# Antibody mutations at the surface of a helix-turn-helix protein

The binder, an antibody Fv, covers a patch of helices and connecting loop on a helix-turn-helix protein from Betaproteobacteria. This surface mixes charged side chains with exposed hydrophobic ones.

Target sequence: MLKKNIAVTVIPEAKQALEALGERLRASRIGQNLTIAQMAEKMLCAINTYRDLEAGKPTASLGNFANALWLLGQLETLKEVAPVSATLAAGRRAKRVRSGNITLSSTDLDF

Starting Fv: VH: EVQLQESGPSLVKPSQTLSLTCSVTGDSITNWIWSWIRKFPGNKLEYMGYIDDEARTYYHPSLKSRISITRDTSKNQYYLQLNSVTTEDTATYYCARLSDGYWGQGTSVTVSS VL: DIVLTQSPATLSVTPGDSVSLSCRASQSVNFLLHWYQQKSHESPRLLIKYAKILQSGIPSRFSGSGSGTDFTLSINSVETEDFGMYFCQQNYNLPYTFGGGTKLEIK

Modelled complex:
């Protein structure tokens, strides 16, 4: 119960990014005319659990953040975080496609 | 473990005010939304309203002229007041932290002369 | 208000039967539909949230399905302890609403 003294150590740039992310979540909620209380009810969680997401707290649950995005219709934006390099994926596919007479199967792209 | 318990009168005369108390143990009432729900004869459930951690309230539109939900954080209690009751307000009244499914045992209230 | 219509009103079964209880919403509630059990003289018990997520401590014979307007609670191999009332509840829009309930009784 002394957790706040051992709260996650976050470099300043990451802390700033998390706070900005929380502010975007807040903007999305407000844009849909939802109060914090209504969001917590939809999320089936305590009110402060949701507030911590909007504050960008480093200790906030990733799962709760994903649920909040889902409720706000923005879960697809999470897919754009940490993108796979287009060059790496294209390199494997492009070599096979460029030969013209391609025998690719869907499983050829699993490695 | 979170527990909720309703208390108040079991009989109220028409035109009077129904007042109920929800006593909460095992958690503070300042971090959650706290609801009142009633079940009529015949098992119809009606969501009556809530109070949040900043004492803001929501009331069902059909009740908004007669209902008041308040709290006392020092006693860890929240309250229902329903004015000008009629026999149609006869029901079992529940307090609930609906978000995660904690309900009181319910208190039966009859409105009769 | 979003009306939740449950059917059947009463379901009589023999232990070991598998059953399905229906809840239909008057408009889409997405996945914000939850299932409760209430036995005589007990508090309501949350079984399933978000249409299909089984709550901790609830037997795996219970499951939920559906989205939008049509939802189903399924009990695989009913046990005698399962009899009681079952109701659905939506928290998609205020006022939150409940279904009229299905009474599950042992034949």
């Amino acid at each position: 119960m002394l957790k706040k003294n051992i709260a996650v150590t976050v470099i300043p740039e990451a802390k700033q990014a998390l706070e900005a992310l929380g502010e975007r979540l807040r903007a999305s909620r407000i844009g849909q005319n939802l109060t914090i209380a209504q969001m917590a009810e939809k999320m089936l969680c305590a009110i402060n659990t949701y507030r911590d997401l909007e504050a960008g707290k480093p200790t906030a649950s990733l799962g709760n953040f994903a649920n909040a995005l889902w409720l706000l219709g923005q879960l697809e934006t999470l897919k754009e975080v940490a993108p796979v390099s287009a060059t790496l994926a294209a390199g494997r596919r492009a070599k096979r496609v460029r030969s013209g007479n391609i025998t690719l199967s869907s499983t050829d792209l699993d490695f | 473990e979170v527990q909720l318990q309703e208390s108040g009168p079991s009989l109220v005369k028409p035109s009077q005010t129904l007042s109920l108390t929800c006593s909460v143990t095992g958690d503070s009432i300042t971090n959650w939304i706290w609801s009142w729900i009633r079940k009529f004869p015949g098992n119809k459930l009606e969501y009556m309203g809530y109070i949040d951690d900043e004492a803001r309230t929501y009331y069902h539109p059909s009740l908004k002229s007669r209902i008041s939900i308040t709290r006392d954080t020092s006693k860890n209690q929240y309250y229902l007041q329903l004015n000008s009751v009629t026999t149609e307000d006869t029901a079992t009244y529940y307090c609930a932290r609906l978000s995660d499914g904690y309900w009181g045992q319910g208190t039966s209230v009859t409105v009769s002369s | 208000d979003i009306v939740l219509t449950q059917s059947p009103a009463t379901l009589s079964v023999t232990p070991g039967d598998s059953v399905s209880l229906s809840c239909r919403a008057s408009q889409s509630v997405n996945f914000l539909l939850h299932w409760y059990q209430q036995k005589s003289h007990e508090s309501p018990r949350l079984l399933i949230k978000y249409a299909k997520i089984l709550q901790s401590g609830i037997p795996s014979r219970f499951s939920g399905s559906g989205s939008g307007t049509d939802f189903t609670l399924s009990i695989n191999s009913v046990e005698t302890e399962d009899f009681g009332m079952y109701f659905c509840q939506q928290n998609y829009n205020l006022p939150y609403t409940f279904g009229g309930g299905t009474k599950l009784e042992i034949k």

All structures and outcomes here come from computation, and no affinity has been measured. Numbering is sequential along each chain. Antibody residues are labelled VH or VL, and all others belong to the target. Each mutant is built on and compared with the incumbent, the best design so far.

## CDR-H2 and the Arg51 edge

VH Asp53Met/Glu54Tyr/Arg56His sharply decreases predicted affinity. In the starting design, VH Asp53 and VH Glu54 both form salt bridges with Arg51, and VH Asp53 also lies against Ile47, while VH Arg56 has no consistent contact. The mutant cannot be placed reliably on the target. Removing both acids is a plausible cause, though the three mutations are not separated.

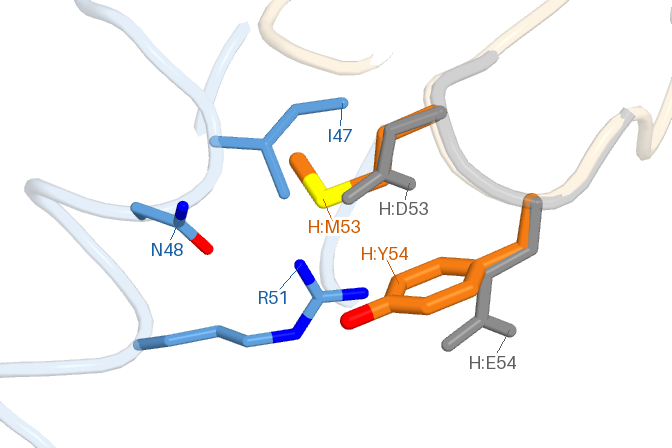
VH Asp53Met and Glu54Tyr overlaid on the incumbent's pose near Ile47, Asn48 and Arg51, with old side chains gray, new ones orange and target residues blue. Throughout, dashed lines are the polar contacts of just the one model drawn; the discussion ignores those that don't recur across predictions.

## VL around Lys42 and Leu44

VL Tyr50Met/Asn91Glu comes out far behind in the prediction, with no dependable binding geometry. VL Tyr50 normally hydrogen-bonds to the backbone of Lys42 and Met43 and rests on Leu44 and Trp70, while VL Asn91 bonds to the Glu41 backbone. Methionine lacks the hydroxyl, and glutamate cannot donate a hydrogen bond, so either change could be responsible.

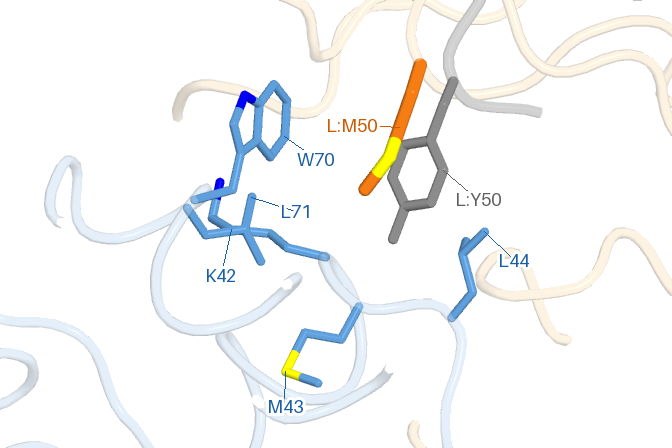
VL Tyr50Met beside Lys42, Met43, Leu44 and Trp70.

With VL Leu32Ile, predicted affinity decreases. Leucine touches both Lys42 and Leu71, whereas isoleucine keeps only Leu71. VL Tyr50 picks up contact with Lys42, apparently without making up the loss. Leucine's shape seems better suited to spanning the two residues.

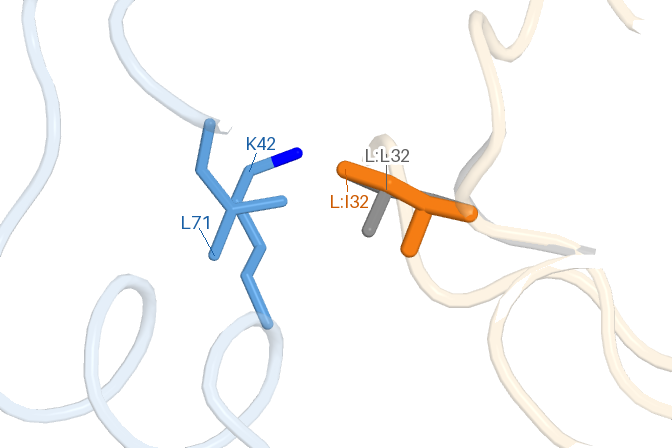
VL Leu32Ile near Lys42 and Leu71, with the incumbent overlaid on the mutant's pose.

## VH from Ala37 to Arg51

VH Ile33Leu/Ser99Ala produces a large increase in predicted affinity and becomes the incumbent. VH Leu33 retains Ala37 and Glu41 but lets go of Ile47. VH Ala99 stays against Leu44 and loses the serine's hydrogen bond to Glu41, which VL Tyr96 now only grazes. Meanwhile, VH Tyr50 gains a hydrogen bond to Gln38 and VH Asp52 meets Ala37. The Fv may sit better on this helix, but the gain belongs to the pair of mutations.

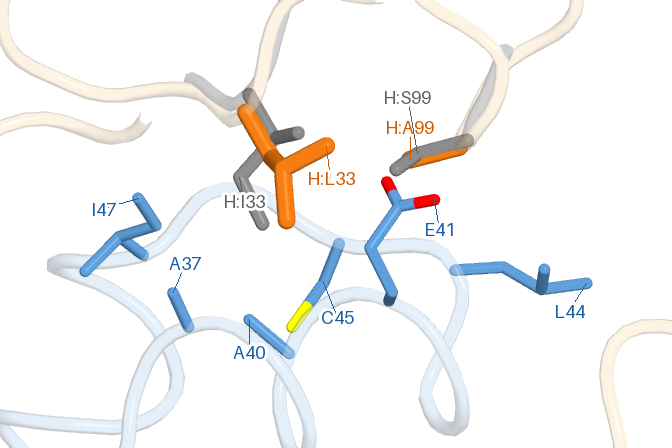
VH Ile33Leu and Ser99Ala with Ala37, Glu41, Leu44 and Ile47.

The mutant VH Leu33Phe/Asp52Leu with VL Tyr96Arg falls far behind in the prediction. The phenylalanine adds contact with Ala40, VH Leu52 touches Ile47 instead of Ala37, and VL Arg96 forms a salt bridge with Glu41. However, VH Tyr50 loses its bond to Gln38, VH Asp53 loses both Ile47 and Arg51, and VH Arg56 approaches the like charge of Arg51. The new contacts seem to come at the price of displacing CDR-H2.

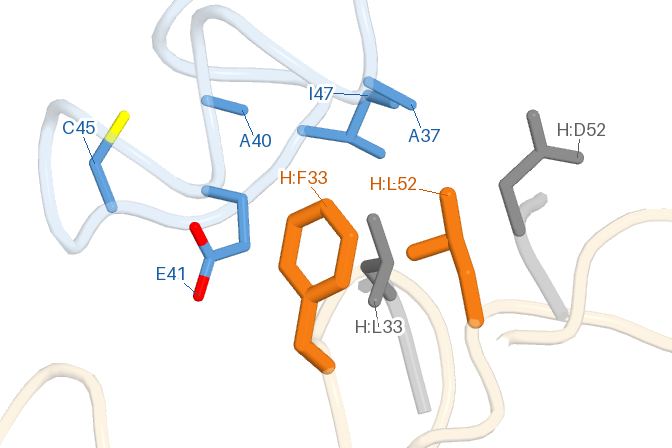
VH Leu33Phe and Asp52Leu with Ala37, Ala40, Glu41 and Ile47.

Predicted affinity decreases for VH Glu54Arg with VL Leu94Thr. A salt bridge to Arg51 gives way to two neighboring positive charges. The threonine also fails to keep leucine's contact with Gln38, and the bond from VH Tyr50 to Gln38 disappears. Repulsion and the losses at Gln38 may both contribute.

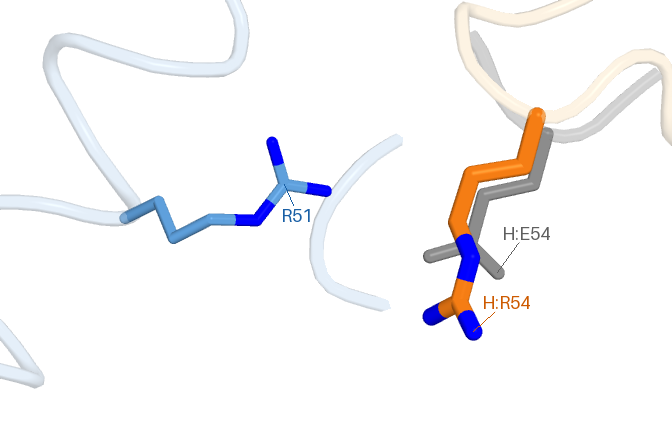
VH Glu54Arg next to Arg51.

VH Trp32Tyr on its own causes a large decrease in predicted affinity. Both rings lie against Cys45 and Ala46, and VL Tyr96 even regains contact with Glu41, so the contacts do not explain the result. The larger indole may cover this loop more fully.

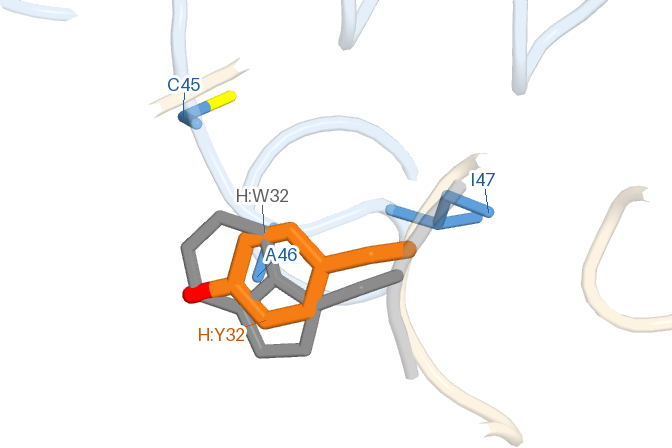
VH Trp32Tyr beside Cys45, Ala46 and Ile47.

## CDR-L1 at Trp70

VL Phe31Leu comes out ahead in the prediction and is carried forward. Leucine keeps the phenylalanine's contact with Trp70, and neighboring VL Leu32 now reaches that ring too. The smaller side chain probably lets the loop settle closer.

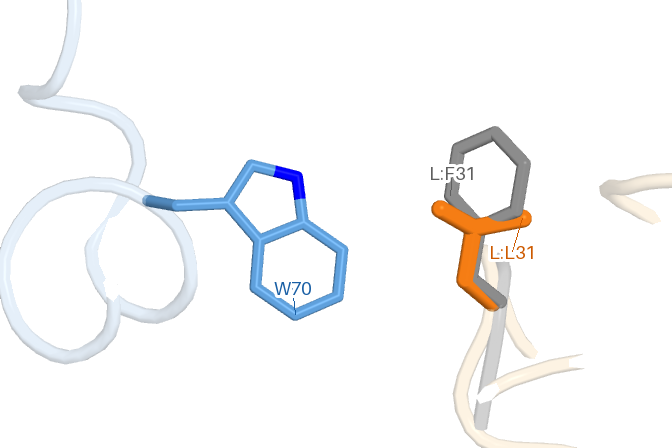
VL Phe31Leu against Trp70.

## CDR-H1 and CDR-H3 at the target loop

VH Trp32Met/Leu33Tyr/Ala99Tyr lowers predicted affinity steeply, and no reliable complex emerges. It removes the indole from Cys45 and Ala46 and puts large rings where leucine meets Ala37 and Glu41 and alanine meets Leu44. Lost coverage and crowding are both plausible causes.

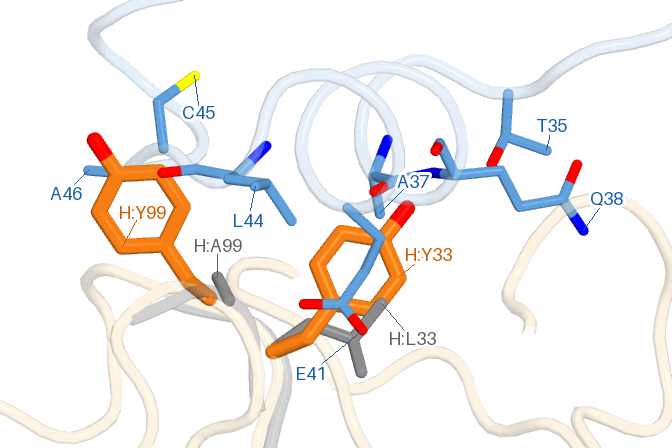
VH Leu33Tyr and Ala99Tyr overlaid on the incumbent's pose near Ala37, Glu41 and Leu44.

## CDR-L1 and CDR-L3 between Lys42 and Leu71

Predicted affinity increases with VL Asn30Arg/Tyr92Glu/Tyr96Val, which becomes the incumbent. Where asparagine only brushed Trp70, VL Arg30 lies along Trp70 and Leu71 and hydrogen-bonds to the backbone of both, despite the nearby positive charge of Lys42. VL Glu92 preserves the tyrosine's backbone bond to Lys42, and VL Val96 gives up a marginal contact with Glu41. New backbone hydrogen bonds link VH Ala99 to Glu41 and VL Asn91 to Lys42. The arginine's reach is an attractive explanation, but it is not tested alone.

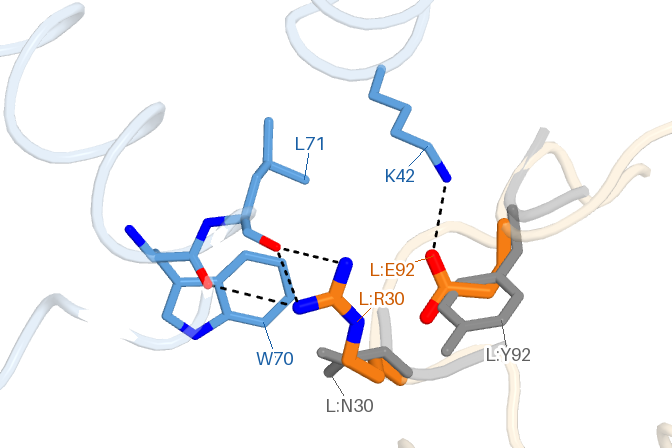
VL Asn30Arg and Tyr92Glu with Lys42, Trp70 and Leu71.

## Contacts along Ala37, Gln38 and Leu44

VH Tyr50Thr with VL Lys49Arg finishes far behind in the prediction, and the Fv adopts a different pose. The threonine touches Ile30 instead of bonding to Gln38, and the arginine loses the lysine's contact with Leu44. Either original residue may help fix the orientation.

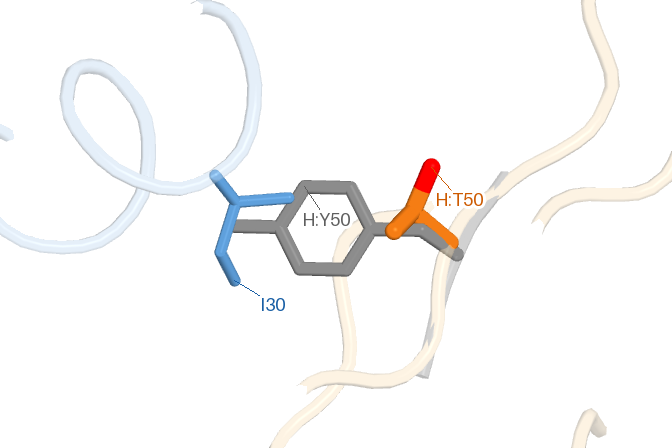
VH Tyr50Thr near Ile30, with the incumbent overlaid on the mutant's pose.

The reversion VH Leu33Ile decreases predicted affinity. Both isomers touch Ala37 and Glu41, so the contacts offer no reason. The result does suggest that leucine contributed to the earlier gain made together with VH Ser99Ala.

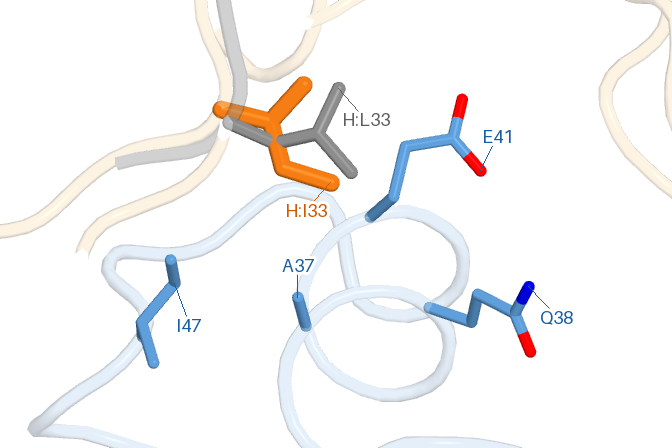
VH Leu33Ile with Ala37, Gln38, Glu41 and Ile47.

VH Leu33Val/Asp53Gly with VL Leu94Pro leaves predicted affinity about level, and the incumbent stays. Valine adds Ile47 to the contacts with Ala37 and Glu41. Glycine gives up a salt bridge to Arg51 and most contact with Ile47, while proline, like the leucine in this incumbent, only skims Gln38. VH Tyr50 trades its Gln38 bond for contact with Ala37, and VH Ala99 loses its Glu41 bond, but VL Arg30 is no longer close to the charge of Lys42. Gains and losses may cancel.

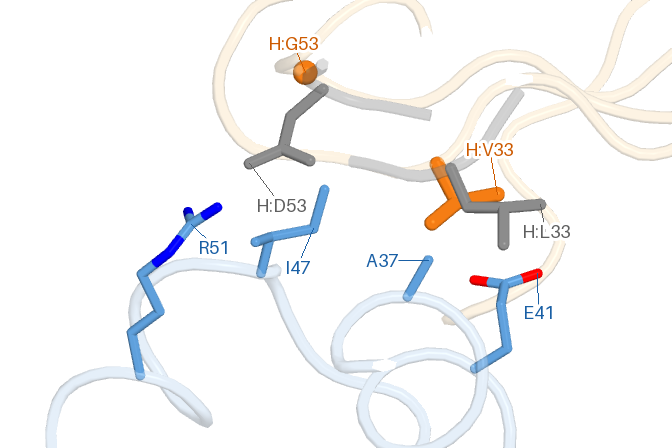
VH Leu33Val and Asp53Gly with Ala37, Glu41, Ile47 and Arg51.

For VH Tyr50Asp, the decrease in predicted affinity is large. Aspartate makes no lasting contact in place of the bond to Gln38. VH Asp52 leaves Ala37, VH Ala99 loses its bond to Glu41, and VH Arg56 nears Arg51. Because the previous mutant lost the Gln38 bond without a net cost, the ring's bulk may matter more than that bond, or the added charge may disturb CDR-H2.

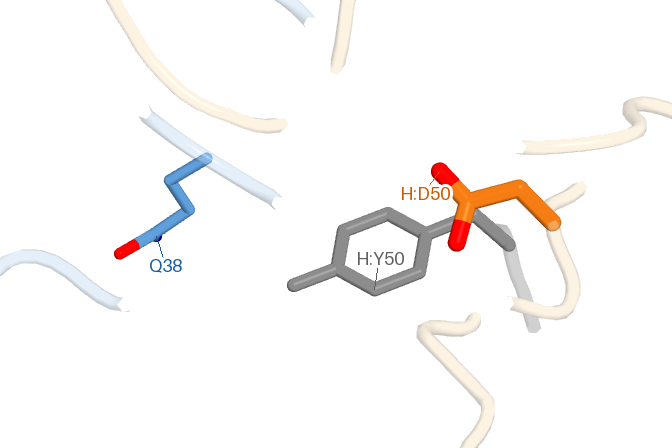
VH Tyr50Asp near Gln38.

## CDR-H3 and VL around Leu44

VH Ala99Arg with VL Leu31Gly/Tyr50Lys comes out far behind in the prediction and yields no trustworthy pose. The replaced residues contact Glu41 and Leu44, Trp70, and the stretch from Lys42 to Leu44, respectively. Arginine may be too bulky, glycine has no side chain to offer Trp70, and lysine lacks the ring, but their effects cannot be separated.

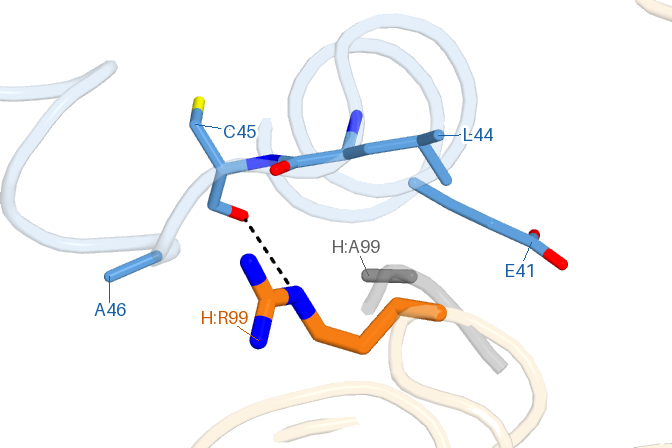
VH Ala99Arg with Glu41, Leu44, Cys45 and Ala46.

VL Tyr50Asn alone strongly decreases predicted affinity. Asparagine keeps neither the bonds to the Lys42 and Met43 backbone nor the contact with Leu44. VL Leu32 and VL Asn91 also lose their links to Lys42, and VH Ala99 its bond to Glu41. Tyrosine probably anchors this region by combining a broad ring with a far-reaching hydroxyl, which methionine and lysine also lack.

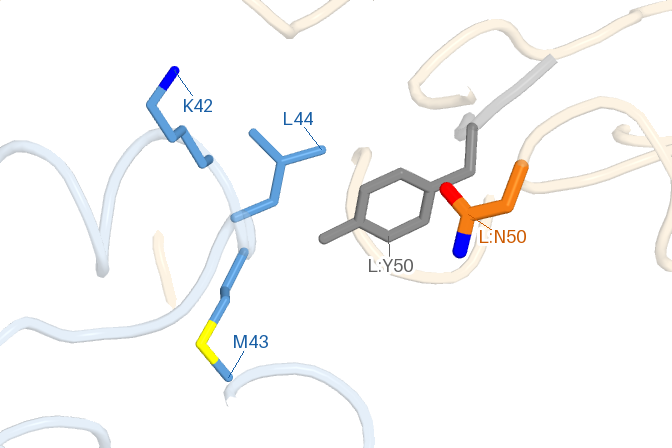
VL Tyr50Asn beside Lys42, Met43 and Leu44.

## What the target favors

The best design carries VH Ile33Leu/Ser99Ala and VL Asn30Arg/Phe31Leu/Tyr92Glu/Tyr96Val. It comes out far ahead of the starting Fv in the prediction, and its interface is modelled with confidence.

Final Fv: VH: EVQLQESGPSLVKPSQTLSLTCSVTGDSITNWLWSWIRKFPGNKLEYMGYIDDEARTYYHPSLKSRISITRDTSKNQYYLQLNSVTTEDTATYYCARLADGYWGQGTSVTVSS VL: DIVLTQSPATLSVTPGDSVSLSCRASQSVRLLLHWYQQKSHESPRLLIKYAKILQSGIPSRFSGSGSGTDFTLSINSVETEDFGMYFCQQNENLPVTFGGGTKLEIK

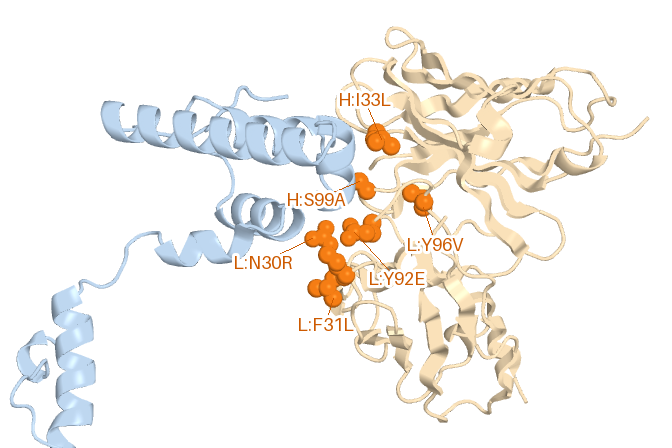
The whole final complex, with the target pale blue, the Fv pale orange and side chains that differ from the start as orange spheres.

The predictions favor three aromatic anchors: VH Trp32 on Cys45 and Ala46, VH Tyr50 near Gln38, and VL Tyr50 on Leu44 and the adjoining backbone. Replacing any one alone is very costly in the models. Leucine is preferred to phenylalanine at VL 31, against Trp70, and to isoleucine at VL 32 and VH 33, although valine at VH 33 is tolerated in one combination.

Evidence from combined mutations supports a small residue at VH 99, a long hydrogen-bond donor at VL 30 for the backbone of Trp70 and Leu71, and at least one acid facing Arg51. VH Asn31, which bonds to Ile47 and Asn48, remains untested. The predictions argue against bulky residues at VH 33 and VH 99, positive charge beside Arg51, and new contacts gained by disrupting established ones.